Mutating a minibinder against biotin carboxyl carrier protein

Target, the biotin carboxyl carrier protein of acetyl-CoA carboxylase from Pseudomonadota: MLEVTAPFVGIFYRAPRPGAPPYIEVGSQVVEDTTIGIIEVMKLMNAVRAEARGTVVEILVADGAVVEYGQALVRISRGAQRG

Starting design, a helical minibinder of 79 residues: MTYDAQFRAIFASREGRRLFARFQRDSRDEVEAEPEYARLADELRGLDVGDPEWSRLHQRQGEILLRAFAEWLERERRR

Predicted structure:
């Protein structure tokens, strides 16, 4: 089980803009470069990538919530455990 | 381009994270109020991420932020 954590402080959004479908949902398959959301820092939108292969099992942060460095955003289950 | 890599590199170390947090506290309002920075933020809200112009404008906005951070660091060294 892996967690994708916030690489910096900011406002977390699940979609690229209001009204757009979210980048991922529970059950989504992801790979290392899959965008899982964006974090807004000083009005600049920064993509957050999964950085692992697997299935999204939980989304830990509400859309529009403030996140801090190191805060868990998404939990991913890997099919085979690898380091 | 290189904005994404440069920005993430700031946060790769504890020192970079501390410095950027201080920069953000000291300079957020000033940077966000810069006319070009604010205009780019507005223009990007109207574009799809897949639009070639989105990538170009995003890079420009990121470069302004990185330049402001570099200038702030230089001022901190002069204290």
């Amino acid at each position: 089980m892996l967690e994708v954590t916030a690489p910096f402080v900011g406002i977390f959004y699940r979609a690229p803009r209001p009204g757009a479908p979210p980048y991922i949902e529970v059950g989504s398959q992801v790979v290392e470069d899959t965008t899982i959301g964006i974090i807004e820092v000083m009005k600049l939108m920064n993509a957050v990538r999964a950085e692992a292969r697997g299935t999204v099992v939980e989304i830990l942060v509400a859309d529009g919530a403030v996140v801090e460095y190191g805060q868990a955003l998404v939990r991913i289950s890997r099919g085979a455990q690898r380091g | 381009m290189t904005y994404d890599a440069q920005f993430r590199a700031i946060f790769a170390s504890r020192e970079g994270r501390r410095l950027f947090a201080r920069f953000q506290r000291d300079s957020r309002d000033e940077v966000e109020a810069e006319p070009e920075y604010a205009r780019l933020a507005d223009e990007l809200r109207g574009l799809d991420v897949g639009d070639p112009e989105w990538s170009r404008l995003h890079q420009r906005q990121g470069e302004i932020l990185l330049r402001a951070f570099a200038e702030w660091l230089e001022r901190e060294r002069r204290r």

The site centers on the target's M42 and K43, a turn between strands carrying V41 and L44 to N46, with F8 and Y69 in neighboring loops. Binder helix 2 gathers around target M42, helix 4 runs along K43 to M45, and helix 1 covers F8 and N46. All structures here are modelled, and all binding effects are predicted from those models rather than measured. Each variant mutates the current lead, initially the starting design, and is compared with it.

What does Y37->A/G46->Q/Q61->R do?

Prediction: It is expected to be deleterious. Alanine cannot make binder Y37's hydrogen bond to the target M42 backbone. The new R61 bonds there instead, giving up Q61's bond to the target K43 backbone. Position 46 has no lasting contact either way.

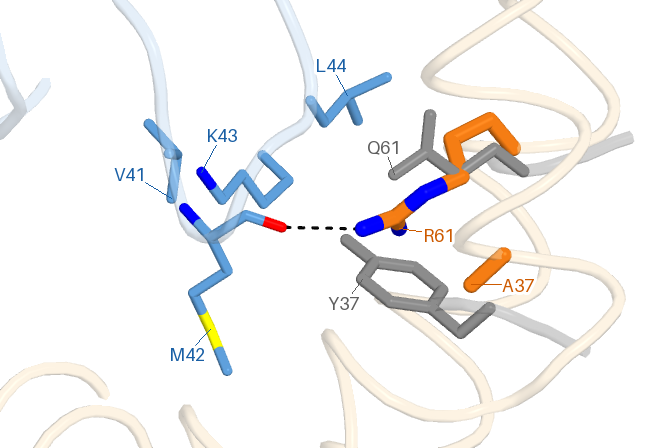
Q61->R and Y37->A beside target V41 to L44, with old side chains gray, new ones orange and target residues blue. The close-ups each come from a single predicted structure, whose polar contacts are dashed; some don't hold up in repeat predictions, and the text doesn't count them.

How does R28->L/G62->M/L65->Y fare?

Prediction: It is predicted to be highly damaging, and the binder cannot be reliably placed. In the current lead, R28 and L65 rest against target M42, while L65 and, faintly, G62 touch target L44. Larger residues at 62 and 65 may crowd this turn.

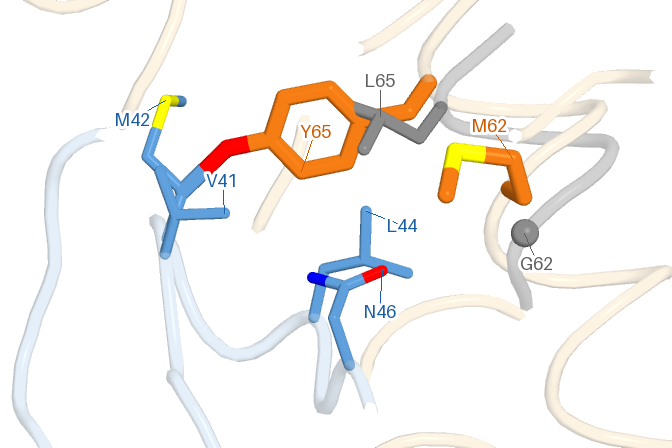
L65->Y and G62->M near target V41, M42, L44 and N46.

What about Q61->R alone?

Prediction: The mutation is predicted to destabilize the complex. Arginine keeps the hydrogen bond to the target K43 backbone but loses glutamine's packing against L44. Glutamine's length seems better suited to doing both jobs.

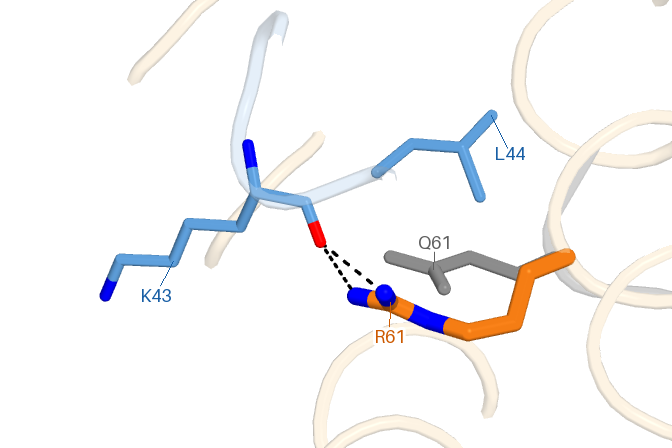
Q61->R beside target K43 and L44.

What follows from R8->P/E32->K/D48->N?

Prediction: A strongly deleterious effect is expected, with no dependable binding mode. In the current lead, R8 bonds to the target A47 backbone, E32 lies against target M42 and K43, and D48 forms a salt bridge with target R17. Proline may disrupt helix 1, though the charge changes could also contribute.

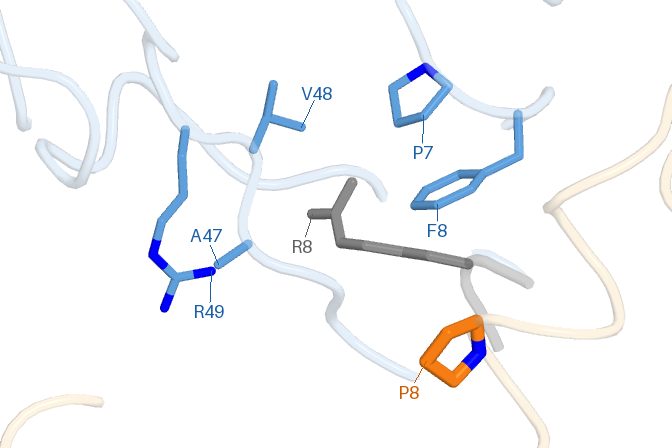
R8->P near target P7, F8 and A47 to R49, with the variant laid onto the earlier design's pose.

How does D4->I/R17->Y/Y37->Q compare?

Prediction: It is predicted to be very damaging, leaving the binder's placement uncertain. Binder D4 normally pairs with target R49, while binder R17 and Y37 hydrogen-bond to target Y69 and the M42 backbone, respectively. Disturbing these polar links together may remove what orients the binder.

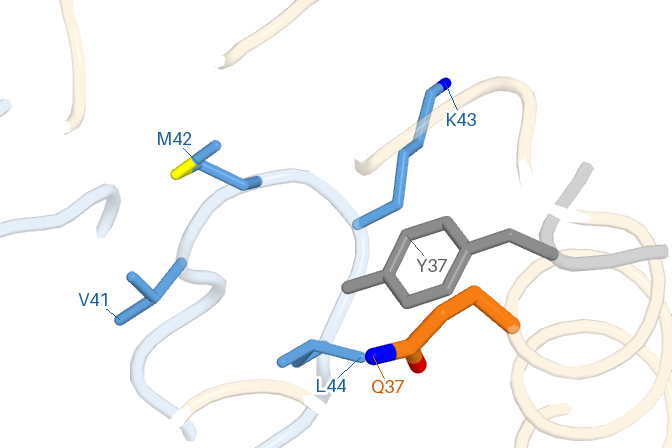
Y37->Q beside target V41 to L44.

What does F11->H do?

Prediction: It is predicted to be beneficial and becomes the current lead. Histidine keeps phenylalanine's contact with target F8 using a smaller, more polar ring. Binder R8 loses both its bond to target A47 and its proximity to the like-charged target R49. Reduced repulsion may help, but the contacts offer no clear explanation.

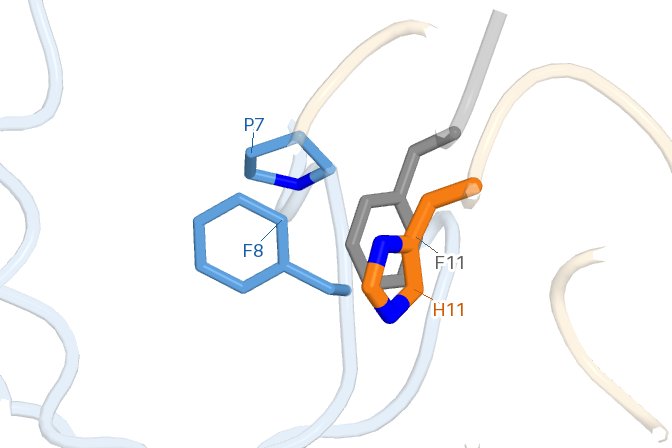
F11->H beside target P7 and F8.

What happens with F20->V/F23->L/Q61->N?

Prediction: These mutations are expected to destabilize the complex greatly. Valine loses F20's packing against target V41 and M42, although L23 still reaches M42. Asparagine touches target L44 but misses the K43 backbone. The shorter side chains probably fit the turn too loosely.

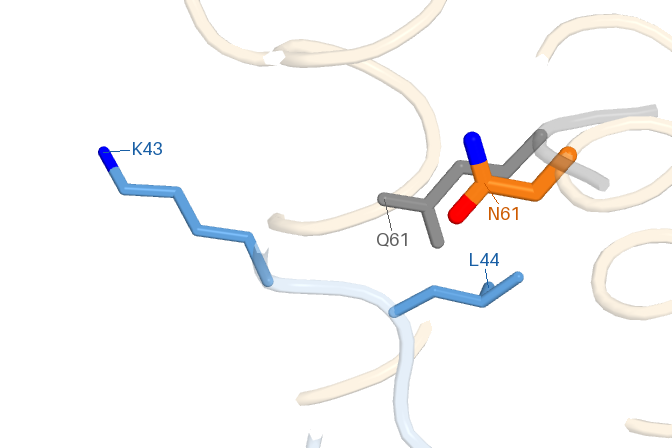
Q61->N beside target K43 and L44.

How does Y3->L/R17->W/R45->A fare?

Prediction: The expected effect is strongly deleterious. Leucine loses Y3's packing against target L44 and N46 and its hydrogen bond to N46, while tryptophan loses binder R17's contact with target Y69. Position 45 only grazes the target either way, so the other two mutations are the likelier causes.

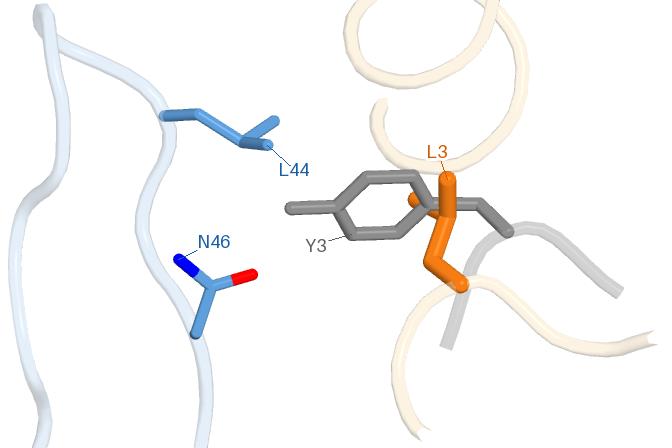
Y3->L beside target L44 and N46.

What about T2->D/H11->F/D48->N?

Prediction: This variant is predicted to be damaging. Phenylalanine touches target V9 and Y69 as well as F8, so more contact need not mean a better design. Binder D48's salt bridge with target R17 becomes a hydrogen bond, and position 2 stays off the interface. The result fits the earlier preference for histidine without isolating it.

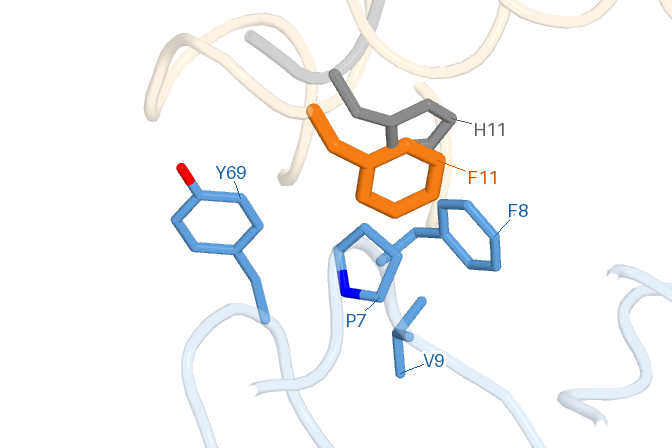
H11->F among target P7, F8, V9 and Y69.

What follows from F7->M/Q24->I/L65->Q?

Prediction: The combination is predicted to stabilize the complex and joins H11 in the current lead. Methionine keeps F7's contacts with target F8 and V41 but not N46, and isoleucine gives target M42 a nonpolar neighbor. Q65 still touches M42 but trades packing against target L44 for a hydrogen bond to the V41 backbone.

Elsewhere, binder H11 now bonds to the target V9 backbone and touches Y69. Binder H58 replaces Y3 as hydrogen-bond partner to target N46, and binder D48's salt bridge disappears. Satisfying exposed backbone groups may explain the gain, though this variant alone cannot credit any one mutation.

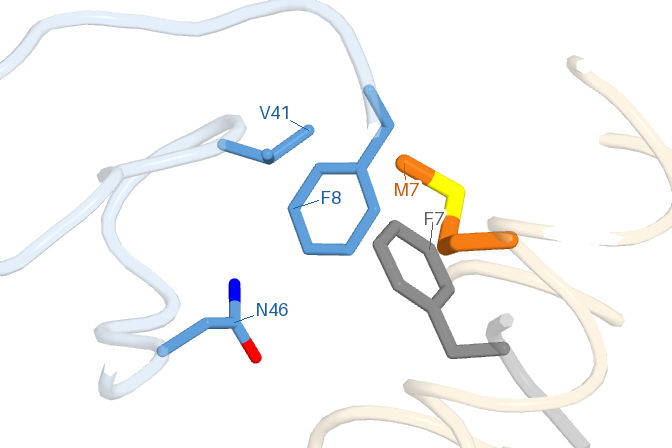
F7->M beside target F8, V41 and N46.

How does M7->L/I24->Y/E32->K compare?

Prediction: It is predicted to be highly deleterious. Leucine keeps target F8 but loses V41, which tyrosine now touches alongside M42. Lysine retains E32's packing but puts a positive charge beside target K43, and binder Q61 loses its bond to that residue's backbone. Crowding or repulsion could be responsible.

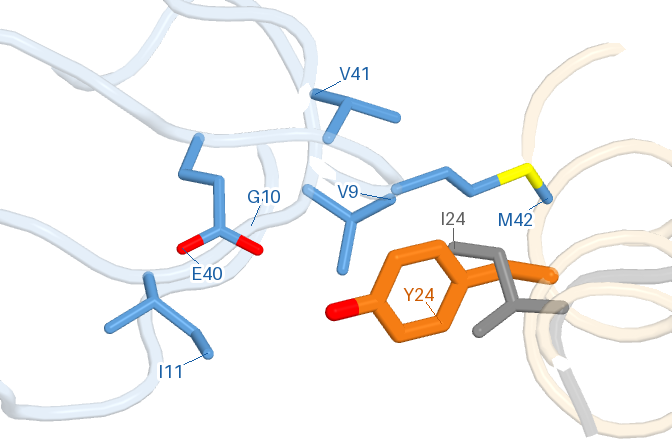
I24->Y near target V9 to I11 and E40 to M42.

What does the reversion Q65->L do?

Prediction: It is expected to destabilize the complex sharply. Leucine regains target L44 but cannot hydrogen-bond to the V41 backbone. Binder M7 also loses target V41, and binder H11 loses its bond to V9. This isolates Q65 as important to the current lead, perhaps because its bond also sets the position of helix 1.

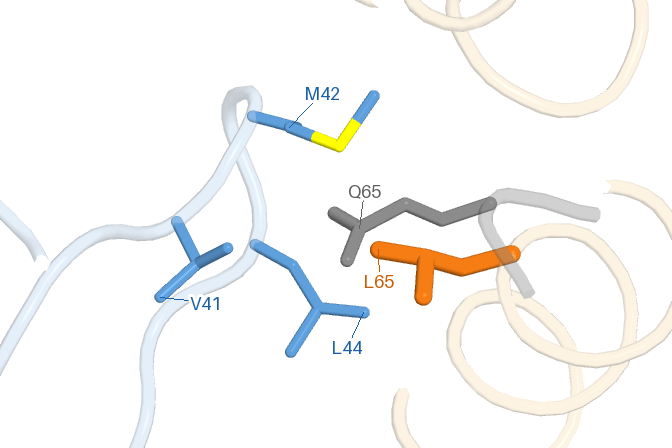
Q65->L beside target V41, M42 and L44.

What about H11->L?

Prediction: A very damaging effect is expected. Leucine still meets target F8 but loses Y69 and the V9 backbone bond, while binder Y3, M7 and R8 each shed a contact. Together with the phenylalanine variants, this suggests that nonpolar packing alone is less useful here than a polar ring.

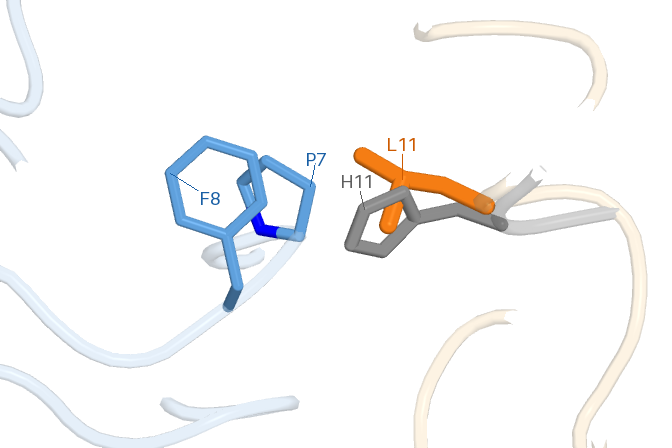
H11->L near target P7 and F8, with the old binder laid onto the new pose.

What happens with R17->Q/F20->K/E32->D?

Prediction: It is predicted to be severely deleterious, and no trustworthy arrangement emerges. In the current lead, R17 meets target Y69, F20 covers target V41, and E32 lies along target M42 and K43. Placing a charge against nonpolar V41 is plausibly costly, as is shortening the other two side chains.

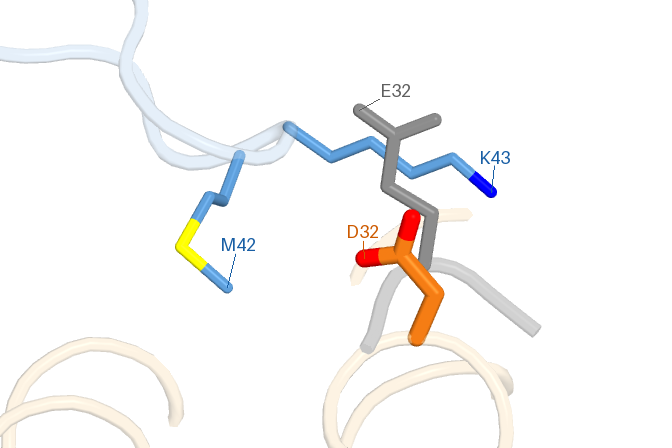
E32->D beside target M42 and K43.

How does R8->V fare?

Prediction: It is predicted to be neutral, and the current lead keeps R8. Valine only brushes target P7 and F8, giving up arginine's packing against P7 and salt bridge with E51. Binder H11's bond to target V9 also goes, so neither polar link appears essential.

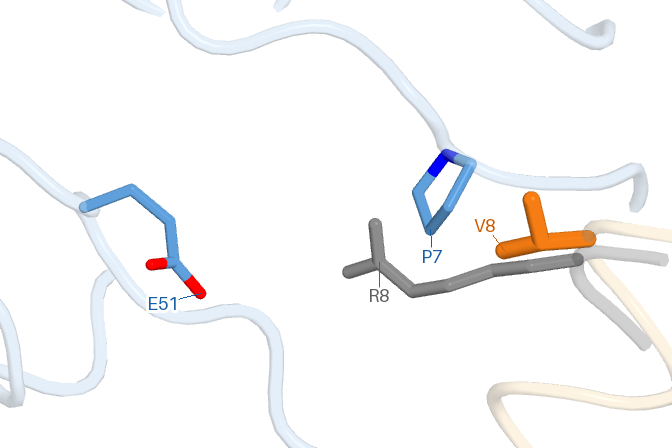
R8->V near target P7 and E51.

What does G62->L do?

Prediction: The mutation is expected to be strongly destabilizing. Leucine presses against target L44, which glycine scarcely reaches, but binder Y3 loses L44, M7 loses target V41, and R8 loses target P7. The added bulk seems to push helix 1 out of place.

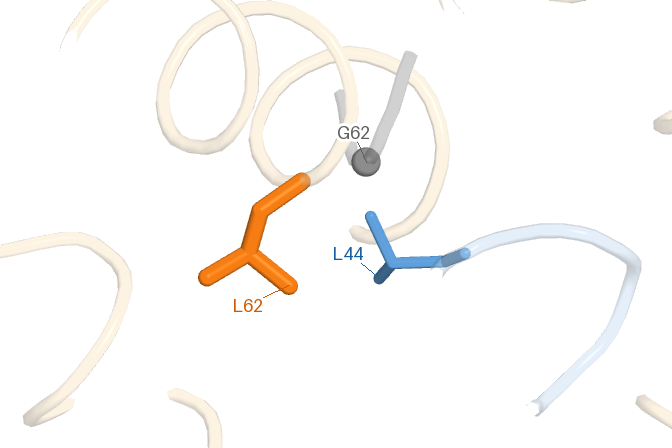
G62->L beside target L44.

How does H58->Q/Q61->M/Q65->M compare?

Prediction: It is predicted to be deleterious. Q58 keeps the bond to the target M45 backbone but not the one to N46. The methionines preserve packing against target L44 and M42 while losing the backbone bonds to K43 and V41. Similar length apparently cannot replace hydrogen bonding.

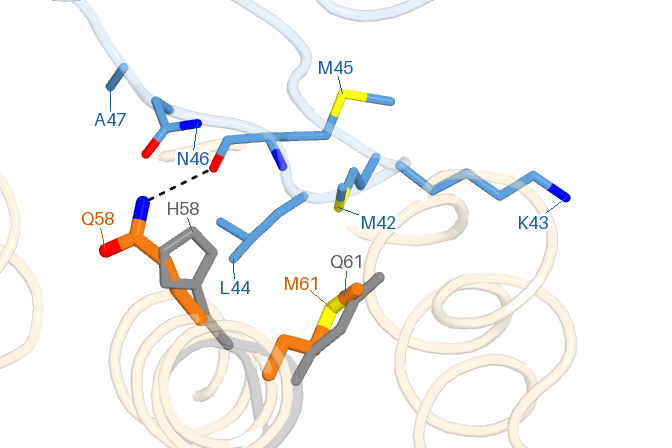
H58->Q and Q61->M along target M42 to A47.

What follows from Y3->I/R17->V/H58->F?

Prediction: The set is expected to be highly damaging. Isoleucine loses target N46 and hardly reaches L44, while valine still meets target Y69. Phenylalanine covers target L44 to N46 but cannot form histidine's hydrogen bonds. The losses at binder positions 3 and 58 are the probable causes.

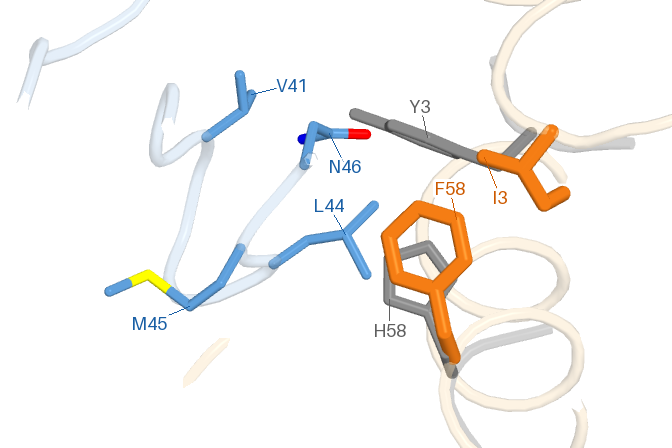
H58->F and Y3->I near target V41 and L44 to N46.

What about I24->L?

Prediction: It is predicted to be tolerated, with no real change, so I24 stays. Leucine keeps the contact with target M42 and adds V9, suggesting that either medium-sized nonpolar side chain fits.

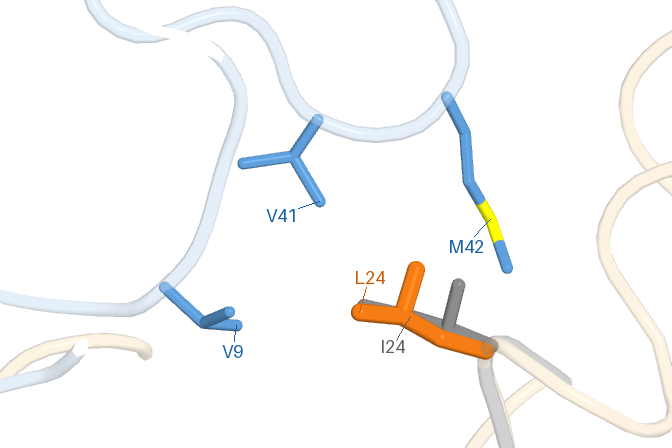
I24->L beside target V9, V41 and M42.

The best design carries F7->M/F11->H/Q24->I/L65->Q and is predicted to bind far better than the start, with a confidently modelled interface: MTYDAQMRAIHASREGRRLFARFIRDSRDEVEAEPEYARLADELRGLDVGDPEWSRLHQRQGEIQLRAFAEWLERERRR

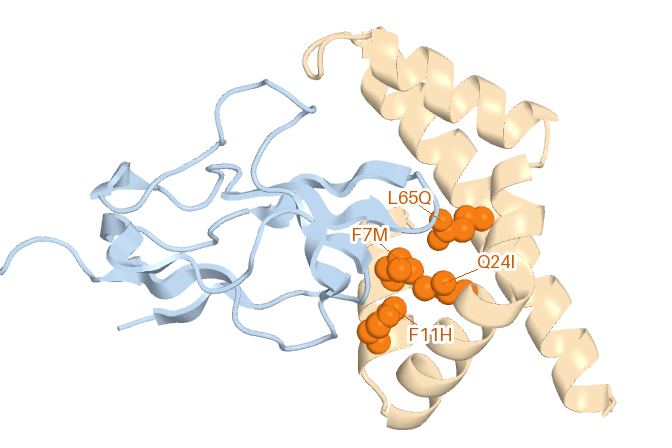
The whole final complex, with the target pale blue, the binder pale orange and side chains that differ from the start as orange spheres.

What does this target want from a binder? The predictions favor a snug pocket around target M42, edged with hydrogen bonds to the target backbone. Binder F23, I24, R28, V31 and E32 line the pocket, with leucine equally acceptable at 24. Binder Q65, Y37, Q61 and H58 bond to the backbone of target V41, M42, K43 and M45, respectively, and single mutations support both glutamines. Alongside, the favored design has histidine at 11 against target F8, nonpolar M7 and F20 over target V41, and tyrosine at 3 across target L44 and N46. The salt bridge from binder R8 appears dispensable.

The predictions disfavor bulk at binder position 62, leucine at 11 or 65, and arginine at 61. Less directly, the combined mutations argue against shrinking Y3, F20 or Y37, putting a positive charge at 32, or exchanging the backbone-binding side chains for purely nonpolar ones.